An exposed β-strand bordered by charged side chains poses a double problem for a binder. Its backbone needs hydrogen-bond partners in the proper register, while the acids and bases around it give up their water only at a cost. Immunity protein 8 from Bacillales presents such a site, with a glutamate-bearing helix beside the strand. All structures and binding effects described here are computed, and none is measured.

Target sequence: MIKILSLIRDYEDWGEGEDDFVVQYELQIGLENSADYSNFSFDVISPKRLERSICDKDIEIGYGLMIMTDFNTKLVEHTVERLVRMSFGKDYDETVCQLSRYFRRRMDRDD

Starting minibinder, 86 residues: NPNIITITINYTLSNGNTRTVTRTIDLSRLRRQPGPRQKYELTYWVEPDDDDDDDDDDDVDVVITIDLDIDLDTGEITITVTVEER

In silico complex, binder last:
Amino acid sequence: MIKILSLIRDYEDWGEGEDDFVVQYELQIGLENSADYSNFSFDVISPKRLERSICDKDIEIGYGLMIMTDFNTKLVEHTVERLVRMSFGKDYDETVCQLSRYFRRRMDRDD
Amino acid sequence: NPNIITITINYTLSNGNTRTVTRTIDLSRLRRQPGPRQKYELTYWVEPDDDDDDDDDDDVDVVITIDLDIDLDTGEITITVTVEER
């Protein structure tokens, strides 16, 4: 059974108002009865912060970004749950491959 | 191990059942933030107990959120736990 093991908010930066933020997450996916796991990362960013952050480079591809106008922890959690459920494949490796379309795969280090 | 925090959480489901879950947090694996204040929010998805007749693993999902606030200057650690059924 493929499961979300943990979601960790490990960085946040806020501007002057509630509409200016970037929040960084680590996501761990694994098998319930196995030592196999995979780490992913993504950022939740407000449109105001996003516009400012791409000012110098003109284009942002958007890989690993969730864009929301008002930060809402529950919505982030629900969206992660939905994306993981939508990415279920025939086995663990296929699921990880599908998730890599949304989240940046972190290469494993010894835990 | 001084880098390991073990948290035991007792919670009651809306159906009246009481569950206990234990989580360990390895501080050495958390990303170090700038400055002396380290603030983390760790969210864990906890499945209901296995039941021989349970044919749906997501009947009553519980999400446990741990807010961890560490002041590296003083050594103080503040932990707040929230439990939510989903």
């Amino acid at each position: 059974m493929i499961k979300i093991l943990s979601l960790i908010r490990d960085y946040e930066d806020w501007g002057e108002g509630e509409d200016d933020f970037v929040v960084q997450y680590e996501l761990q996916i694994g098998l319930e009865n196995s030592a196999d796991y995979s780490n992913f990362s993504f950022d939740v960013i407000s449109p105001k912060r996003l516009e400012r952050s791409i000012c110098d480079k003109d284009i942002e591809i958007g890989y690993g970004l969730m864009i929301m106008t008002d930060f809402n922890t529950k919505l982030v959690e629900h969206t992660v749950e939905r994306l993981v459920r939508m990415s279920f494949g025939k086995d663990y490796d296929e699921t990880v491959c599908q998730l890599s379309r949304y989240f940046r795969r972190r290469m494993d280090r010894d835990d | 191990n001084p880098n390991i925090i073990t948290i035991t959480i007792n919670y009651t489901l809306s159906n009246g059942n009481t569950r206990t879950v234990t989580r360990t947090i390895d501080l050495s694996r958390l990303r170090r933030q700038p400055g002396p204040r380290q603030k983390y929010e760790l969210t864990y998805w906890v499945e209901p107990d296995d039941d021989d007749d349970d044919d749906d693993d997501d009947d009553v999902d519980v999400v446990i959120t741990i807010d961890l606030d560490i002041d590296l200057d003083t050594g103080e650690i503040t932990i707040t736990v929230t439990v939510e059924e989903r």

The binder lays its third strand along the target's, pairing the backbones of its Glu41 and Thr43 with target Arg9 and Leu7. Binder Trp45 spans the target's strand and helix, and a loop carrying binder Arg31 and Gln33 meets target Asp10 and Tyr11. Each round mutates the best design so far, initially this one.

Round 1 tests K39H+W45Y, which in simulations of the complex is predicted to bind far less favorably than the starting design. Binder Lys39 only grazes target Arg9, whereas Trp45 rests against target Ile4, Ser6, Leu7, Glu77 and Glu81 and hydrogen-bonds to Glu81. The variant cannot be placed reliably on the target. Loss of the broad indole ring is the likelier cause, although this round cannot separate the two mutations.

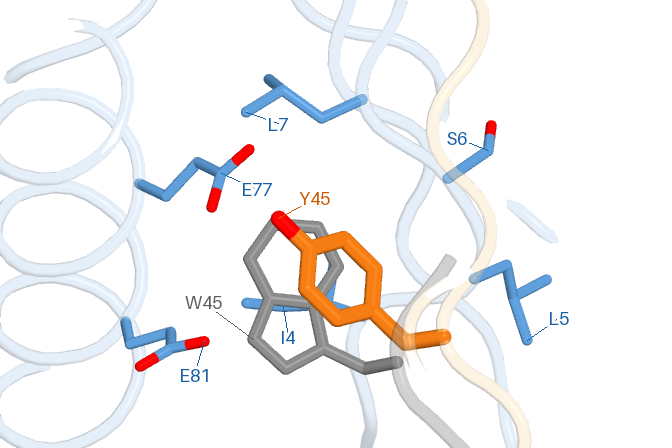
W45Y, with the old side chain in gray, the new one in orange, and target residues including Ile4, Leu7 and Glu81 in blue. These views use one predicted model apiece and draw its polar contacts as dashes; the text follows the consensus of the predictions, so the two can differ.

In round 2, E41H likely leaves complex formation about unaffected. Binder Glu41 forms a salt bridge with target Arg9 but also lies near the like charge of target Glu77. Histidine keeps the backbone bond and packing with Arg9 and reaches target Thr73. The lost attraction may be offset by new packing and reduced repulsion. The mutation is not kept.

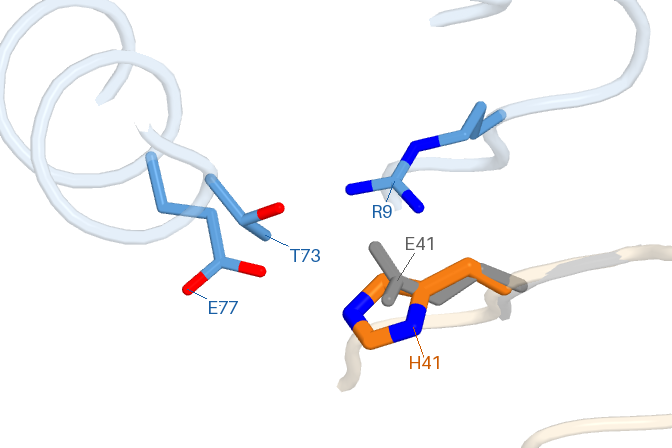
E41H beside target Arg9, Thr73 and Glu77.

Round 3 brings E41W+T65S, which is predicted to be neutral for binding relative to the best design so far. Like histidine, tryptophan holds the backbone bond to target Arg9 and lies against Arg9 and Thr73, with no evident return on its extra bulk. Position 65, on the binder's fourth strand, only brushes target Glu77 as either threonine or serine. The starting design stays.

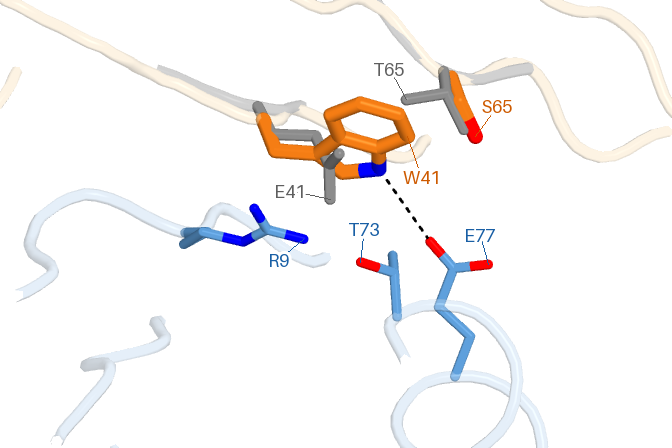
E41W+T65S with target Arg9, Thr73 and Glu77.

In round 4, variant E41Y+W45I is predicted to behave as a compromised binder. Binder Tyr41 makes the same contacts as the two rings already tolerated there, so suspicion falls on position 45. Isoleucine touches only target Glu81, giving up tryptophan's hydrogen bond and its packing on the target strand. A short, branched side chain seems unable to span strand and helix.

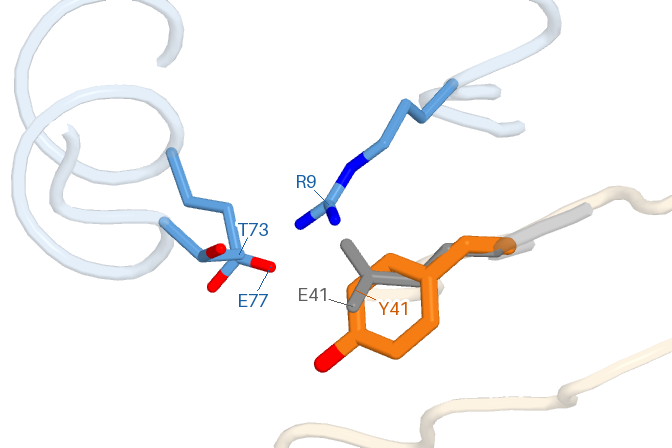
E41Y near target Arg9, Thr73 and Glu77.

Round 5 tests Q33E+R86D, which I'd call a heavy loser for predicted binding. In the starting design, binder Gln33 hydrogen-bonds to the backbone of target Asp10, and binder Arg86 forms salt bridges with target Glu77 and Glu81. No dependable arrangement emerges for the variant. Both mutations would put an acid beside acids, so repulsion is plausible at either position.

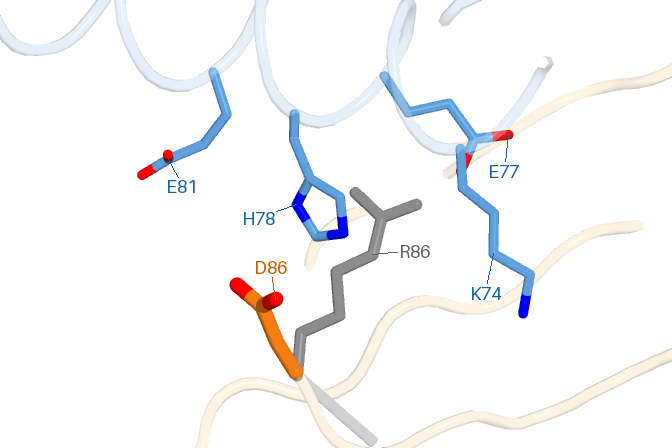
R86D with target Lys74, Glu77, His78 and Glu81.

In round 6, the R31P+E47G variant is predicted to bind less favorably than the best design so far. Binder Arg31 lies against target Asp10 and Tyr11 and hydrogen-bonds to Gln24, while proline retains only the Asp10 contact. In another binder loop, glycine gives up the salt bridge from Glu47 to target Lys3 and finds no lasting partner. Either loss could contribute.

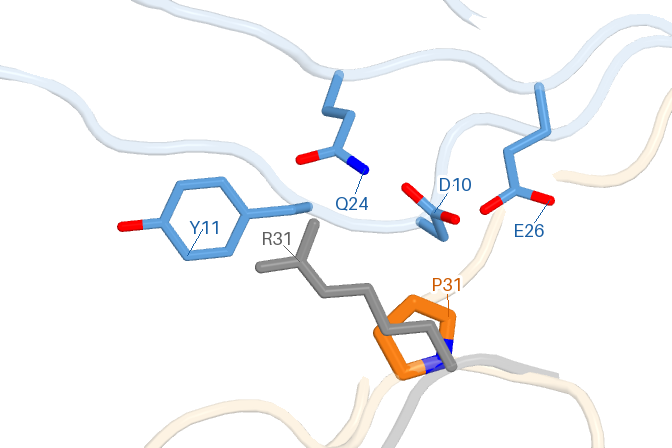
R31P among target Asp10, Tyr11, Gln24 and Glu26.

Round 7 introduces Q33N, which likely favors complex formation. The shorter amide preserves the hydrogen bond to the backbone of target Asp10 and also settles against Tyr11. Farther along, binder Trp45 gains a backbone bond with target Leu5, while binder Thr43 loses its bond to target Glu77. The benefit may therefore reflect a small reseating of the binder as well as local fit. Q33N is carried forward.

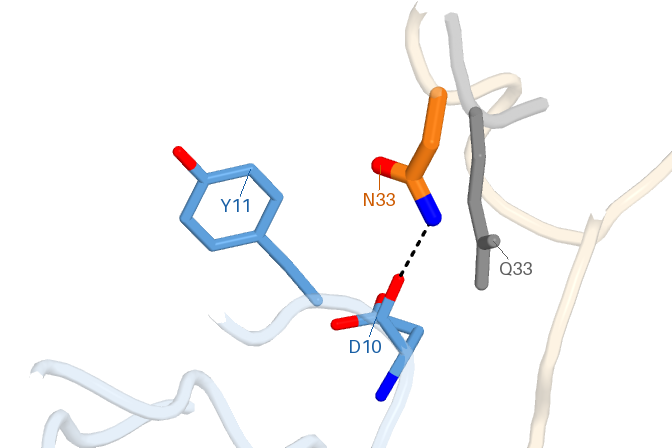
Q33N next to target Asp10 and Tyr11.

In round 8, L30E is expected to be very detrimental to binding relative to the best design so far. Binder Leu30, in the same loop, makes only glancing contact with target Ile8, yet the variant has no reliable bound structure. So light a contact does not explain the result. One possibility is that a carboxylate is poorly accommodated near the target's nonpolar Ile8 and acidic Asp10.

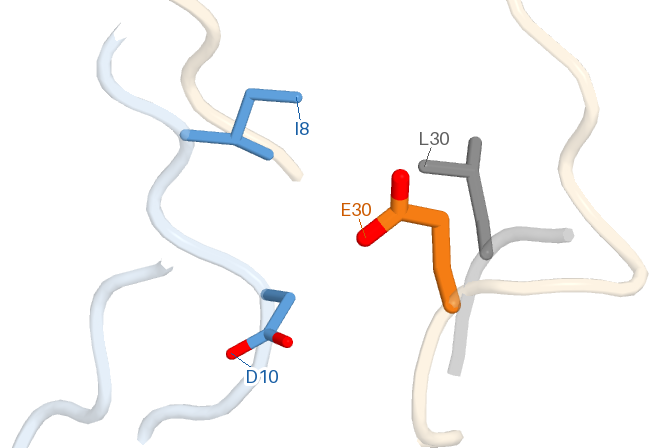
L30E with target Ile8 and Asp10.

In round 9, variant W45Y is computed to behave as a severely compromised binder. Tyrosine retains the backbone bond to target Leu5 and the packing against Ile4 and Ser6, but loses Leu7 and both helix residues, Glu77 and Glu81. Here the mutation stands alone, supporting the suspicion from round 1. Aromatic character is apparently insufficient unless the ring also engages Leu7 and the helix.

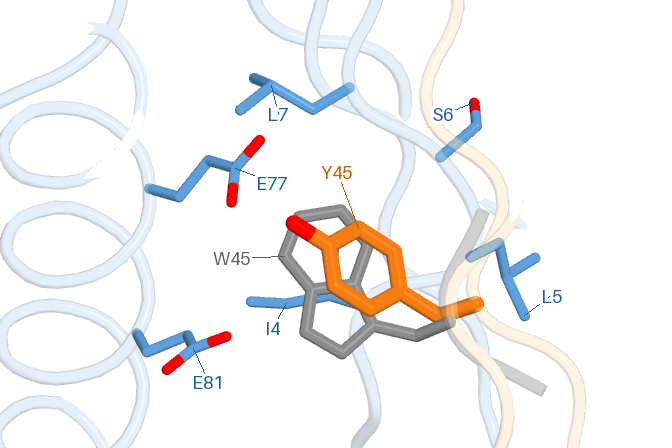
W45Y with target Ile4 through Leu7, Glu77 and Glu81.

Round 10 combines E41D+L42M+W45R, a predicted loser for binding by a wide margin. The three original residues, all on the binder's pairing strand, contact target Arg9, Ile8 and the surface around Leu7, respectively. The variant's placement is too uncertain to read new contacts. Arginine might seem suited to the nearby glutamates, but it probably replaces the indole's packing poorly, and the other mutations may share the blame.

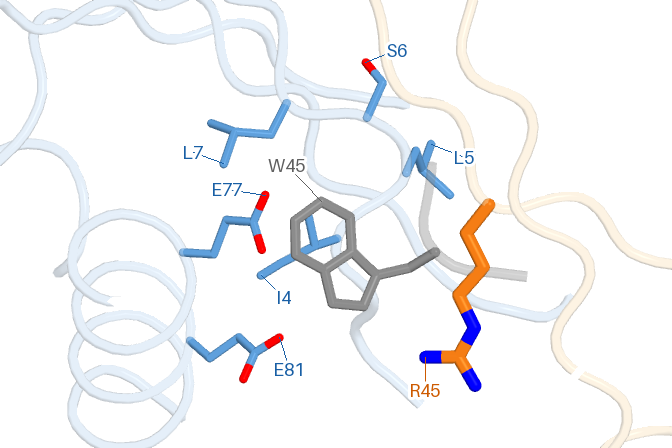
W45R amid target Ile4, Leu7, Glu77 and Glu81.

Round 11 returns to E41H, now alongside Asn33, and this variant is predicted to bind less favorably than the best design so far. Histidine again surrenders the salt bridge to target Arg9, this time without gaining Thr73. Binder Trp45 also loses its backbone bond to target Leu5, although binder Thr43 recovers its bond to target Glu77. An exchange that balances in one background apparently need not balance in another.

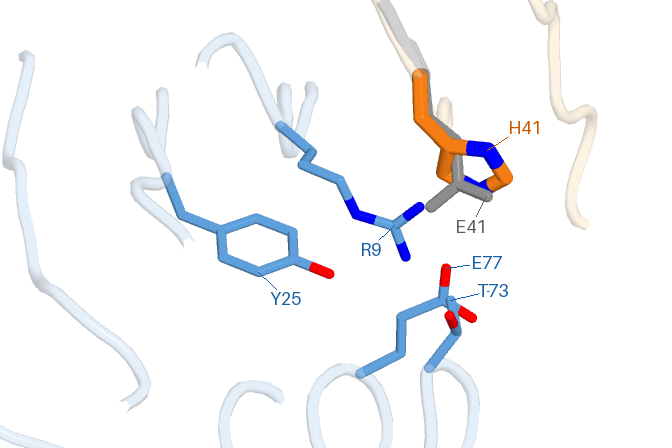
E41H with target Arg9, Tyr25, Thr73 and Glu77.

In round 12, R31T+R86T likely disfavors complex formation strongly. The mutations remove two binder arginines, one contacting target Asp10, Tyr11 and Gln24, the other pairing with target Glu77 and Glu81. No trustworthy complex results. Threonine presumably lacks the reach and charge for these acidic patches, though the cost cannot be divided between the positions.

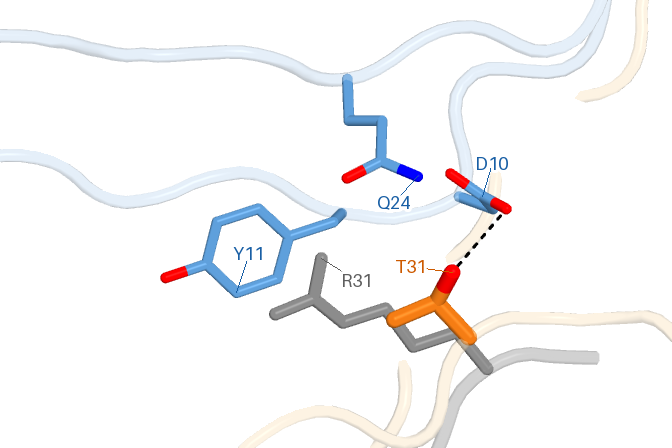
R31T beside target Asp10, Tyr11 and Gln24.

Round 13 tests E41L+Y44W+W45F, which is predicted to be beneficial for binding relative to the best design so far. Binder Leu41 keeps the backbone bond and packing with target Arg9, shedding both the salt bridge and the like charge near target Glu77. Binder Trp44 lies against target Ser6, as tyrosine does.

Binder Phe45 loses the Ser6 contact and the hydrogen bonds to target Leu5 and Glu81, but still covers Ile4, Leu7, Glu77 and Glu81. This suggests that spanning strand and helix matters more than those bonds, and that tyrosine's hydroxyl interferes with the fit. Elsewhere, binder Arg29 gains contact with target Tyr37. No single mutation can be credited, and all three are carried forward.

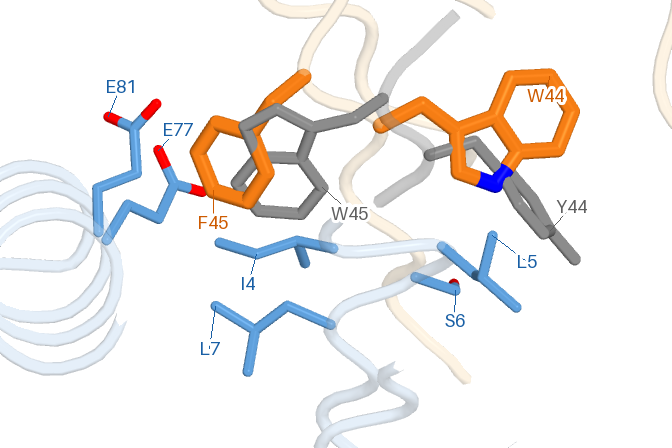
Y44W+W45F with target Ile4, Ser6, Leu7, Glu77 and Glu81.

In round 14, variant R29Y+L42I is predicted to behave as an improved binder. In the binder's loop, Tyr29 trades arginine's contact with target Tyr37 for packing against target Asn39 and Arg106, with a backbone hydrogen bond to the latter. Aromatic rings generally sit well against such flat amide and guanidinium groups. Binder Ile42 maintains leucine's contact with target Ile8. Binder Arg23 and Asp26 gain hydrogen bonds to the target's Ile4 backbone and Tyr37, respectively, so the benefit may come from a broader interface. Both mutations are kept, their separate shares unknown.

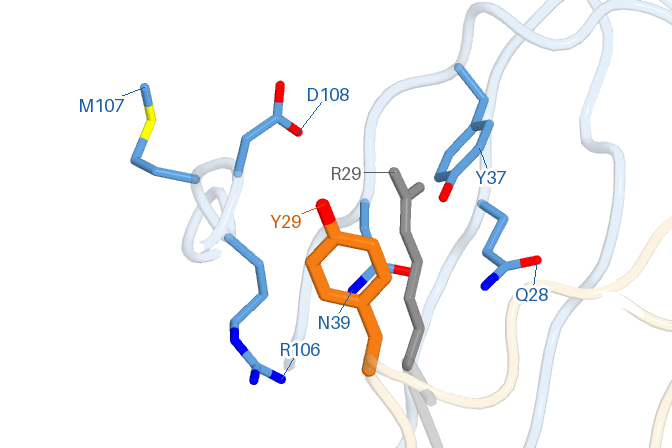
R29Y, with the old binder laid onto the new pose, near target Tyr37, Asn39 and Arg106.

Round 15 brings W44Y+F45I+E47D, which I'd expect to be a major loser for binding. Binder Tyr44 still touches target Ser6 but lacks the hydrogen bond that Trp44 now makes there. Binder Asp47 pairs with target Lys3, whereas Glu47 at this stage pairs with target Arg85. Binder Ile45 again reaches only target Glu81, and the hydrogen bonds gained in round 14 by binder Arg23 and Asp26 disappear. The echo of round 4 implicates isoleucine without isolating it.

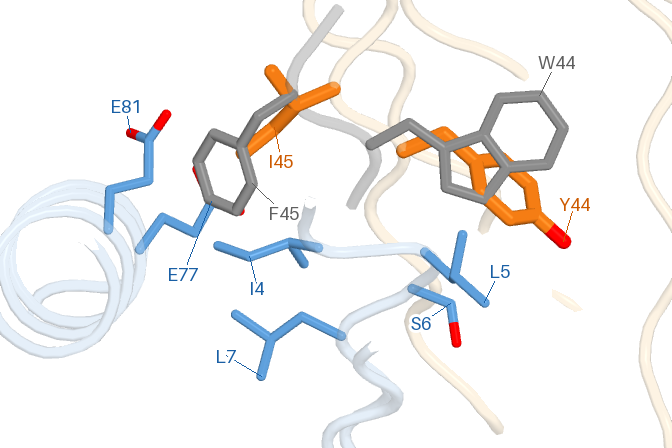
W44Y+F45I with target Ile4, Ser6, Leu7, Glu77 and Glu81.

In round 16, the L41V variant is predicted to bind about as favorably as the best design so far. Valine no longer packs against target Arg9 but preserves the backbone bond, suggesting that this side-chain contact adds little. Leucine is retained.

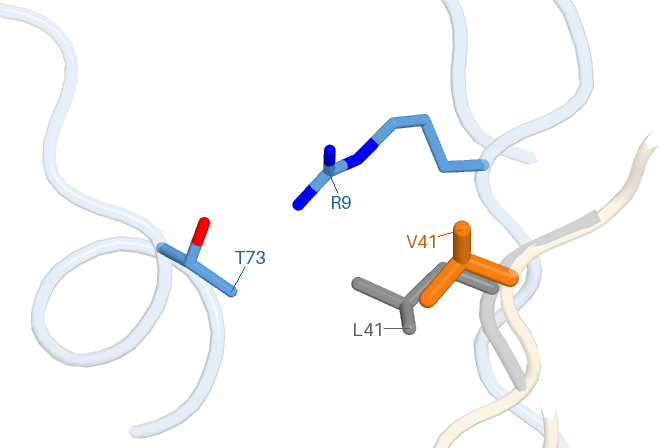
L41V beside target Arg9 and Thr73.

The best design overall comes from round 14 and carries R29Y+Q33N+E41L+L42I+Y44W+W45F. It is predicted to bind far better than the start, through a confidently modelled interface.

Final sequence: NPNIITITINYTLSNGNTRTVTRTIDLSYLRRNPGPRQKYLITWFVEPDDDDDDDDDDDVDVVITIDLDIDLDTGEITITVTVEER

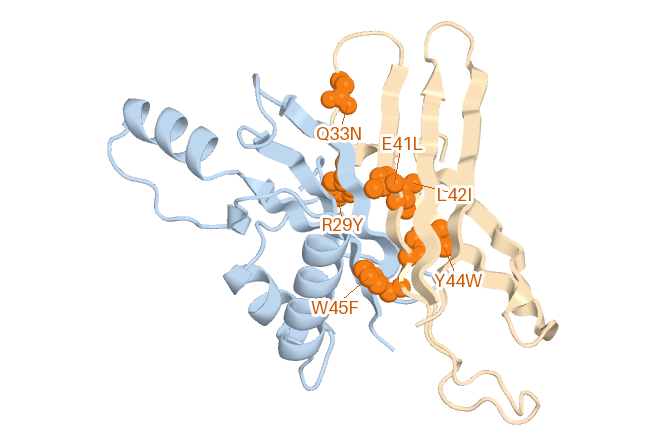
The whole final complex, with the target in pale blue, the binder in pale orange, and side chains that differ from the start as orange spheres.

The predictions favor a binder whose positions 41 and 43 pair backbone to backbone with target Arg9 and Leu7, and whose position 45 bridges strand and helix with phenylalanine or tryptophan. Tyrosine at 45 is strongly disfavored, and isoleucine and arginine appear only in losing combinations. Position 41 accepts leucine or valine, whereas histidine is neutral at best. An aliphatic residue at 42 suits target Ile8, and tryptophan at 44 suits target Ser6.

In the binder's loop, the favored set is Tyr29, Leu30, Arg31 and Asn33. Around the target helix, the model favors complementary charges, with binder Glu84, Arg86 and Glu47 facing Lys74, Glu81 and Arg85. The predictions argue against an acid at binder position 30, against acids at 33 and 86 together, and against exchanging the long arginines at 31 and 86 for short side chains.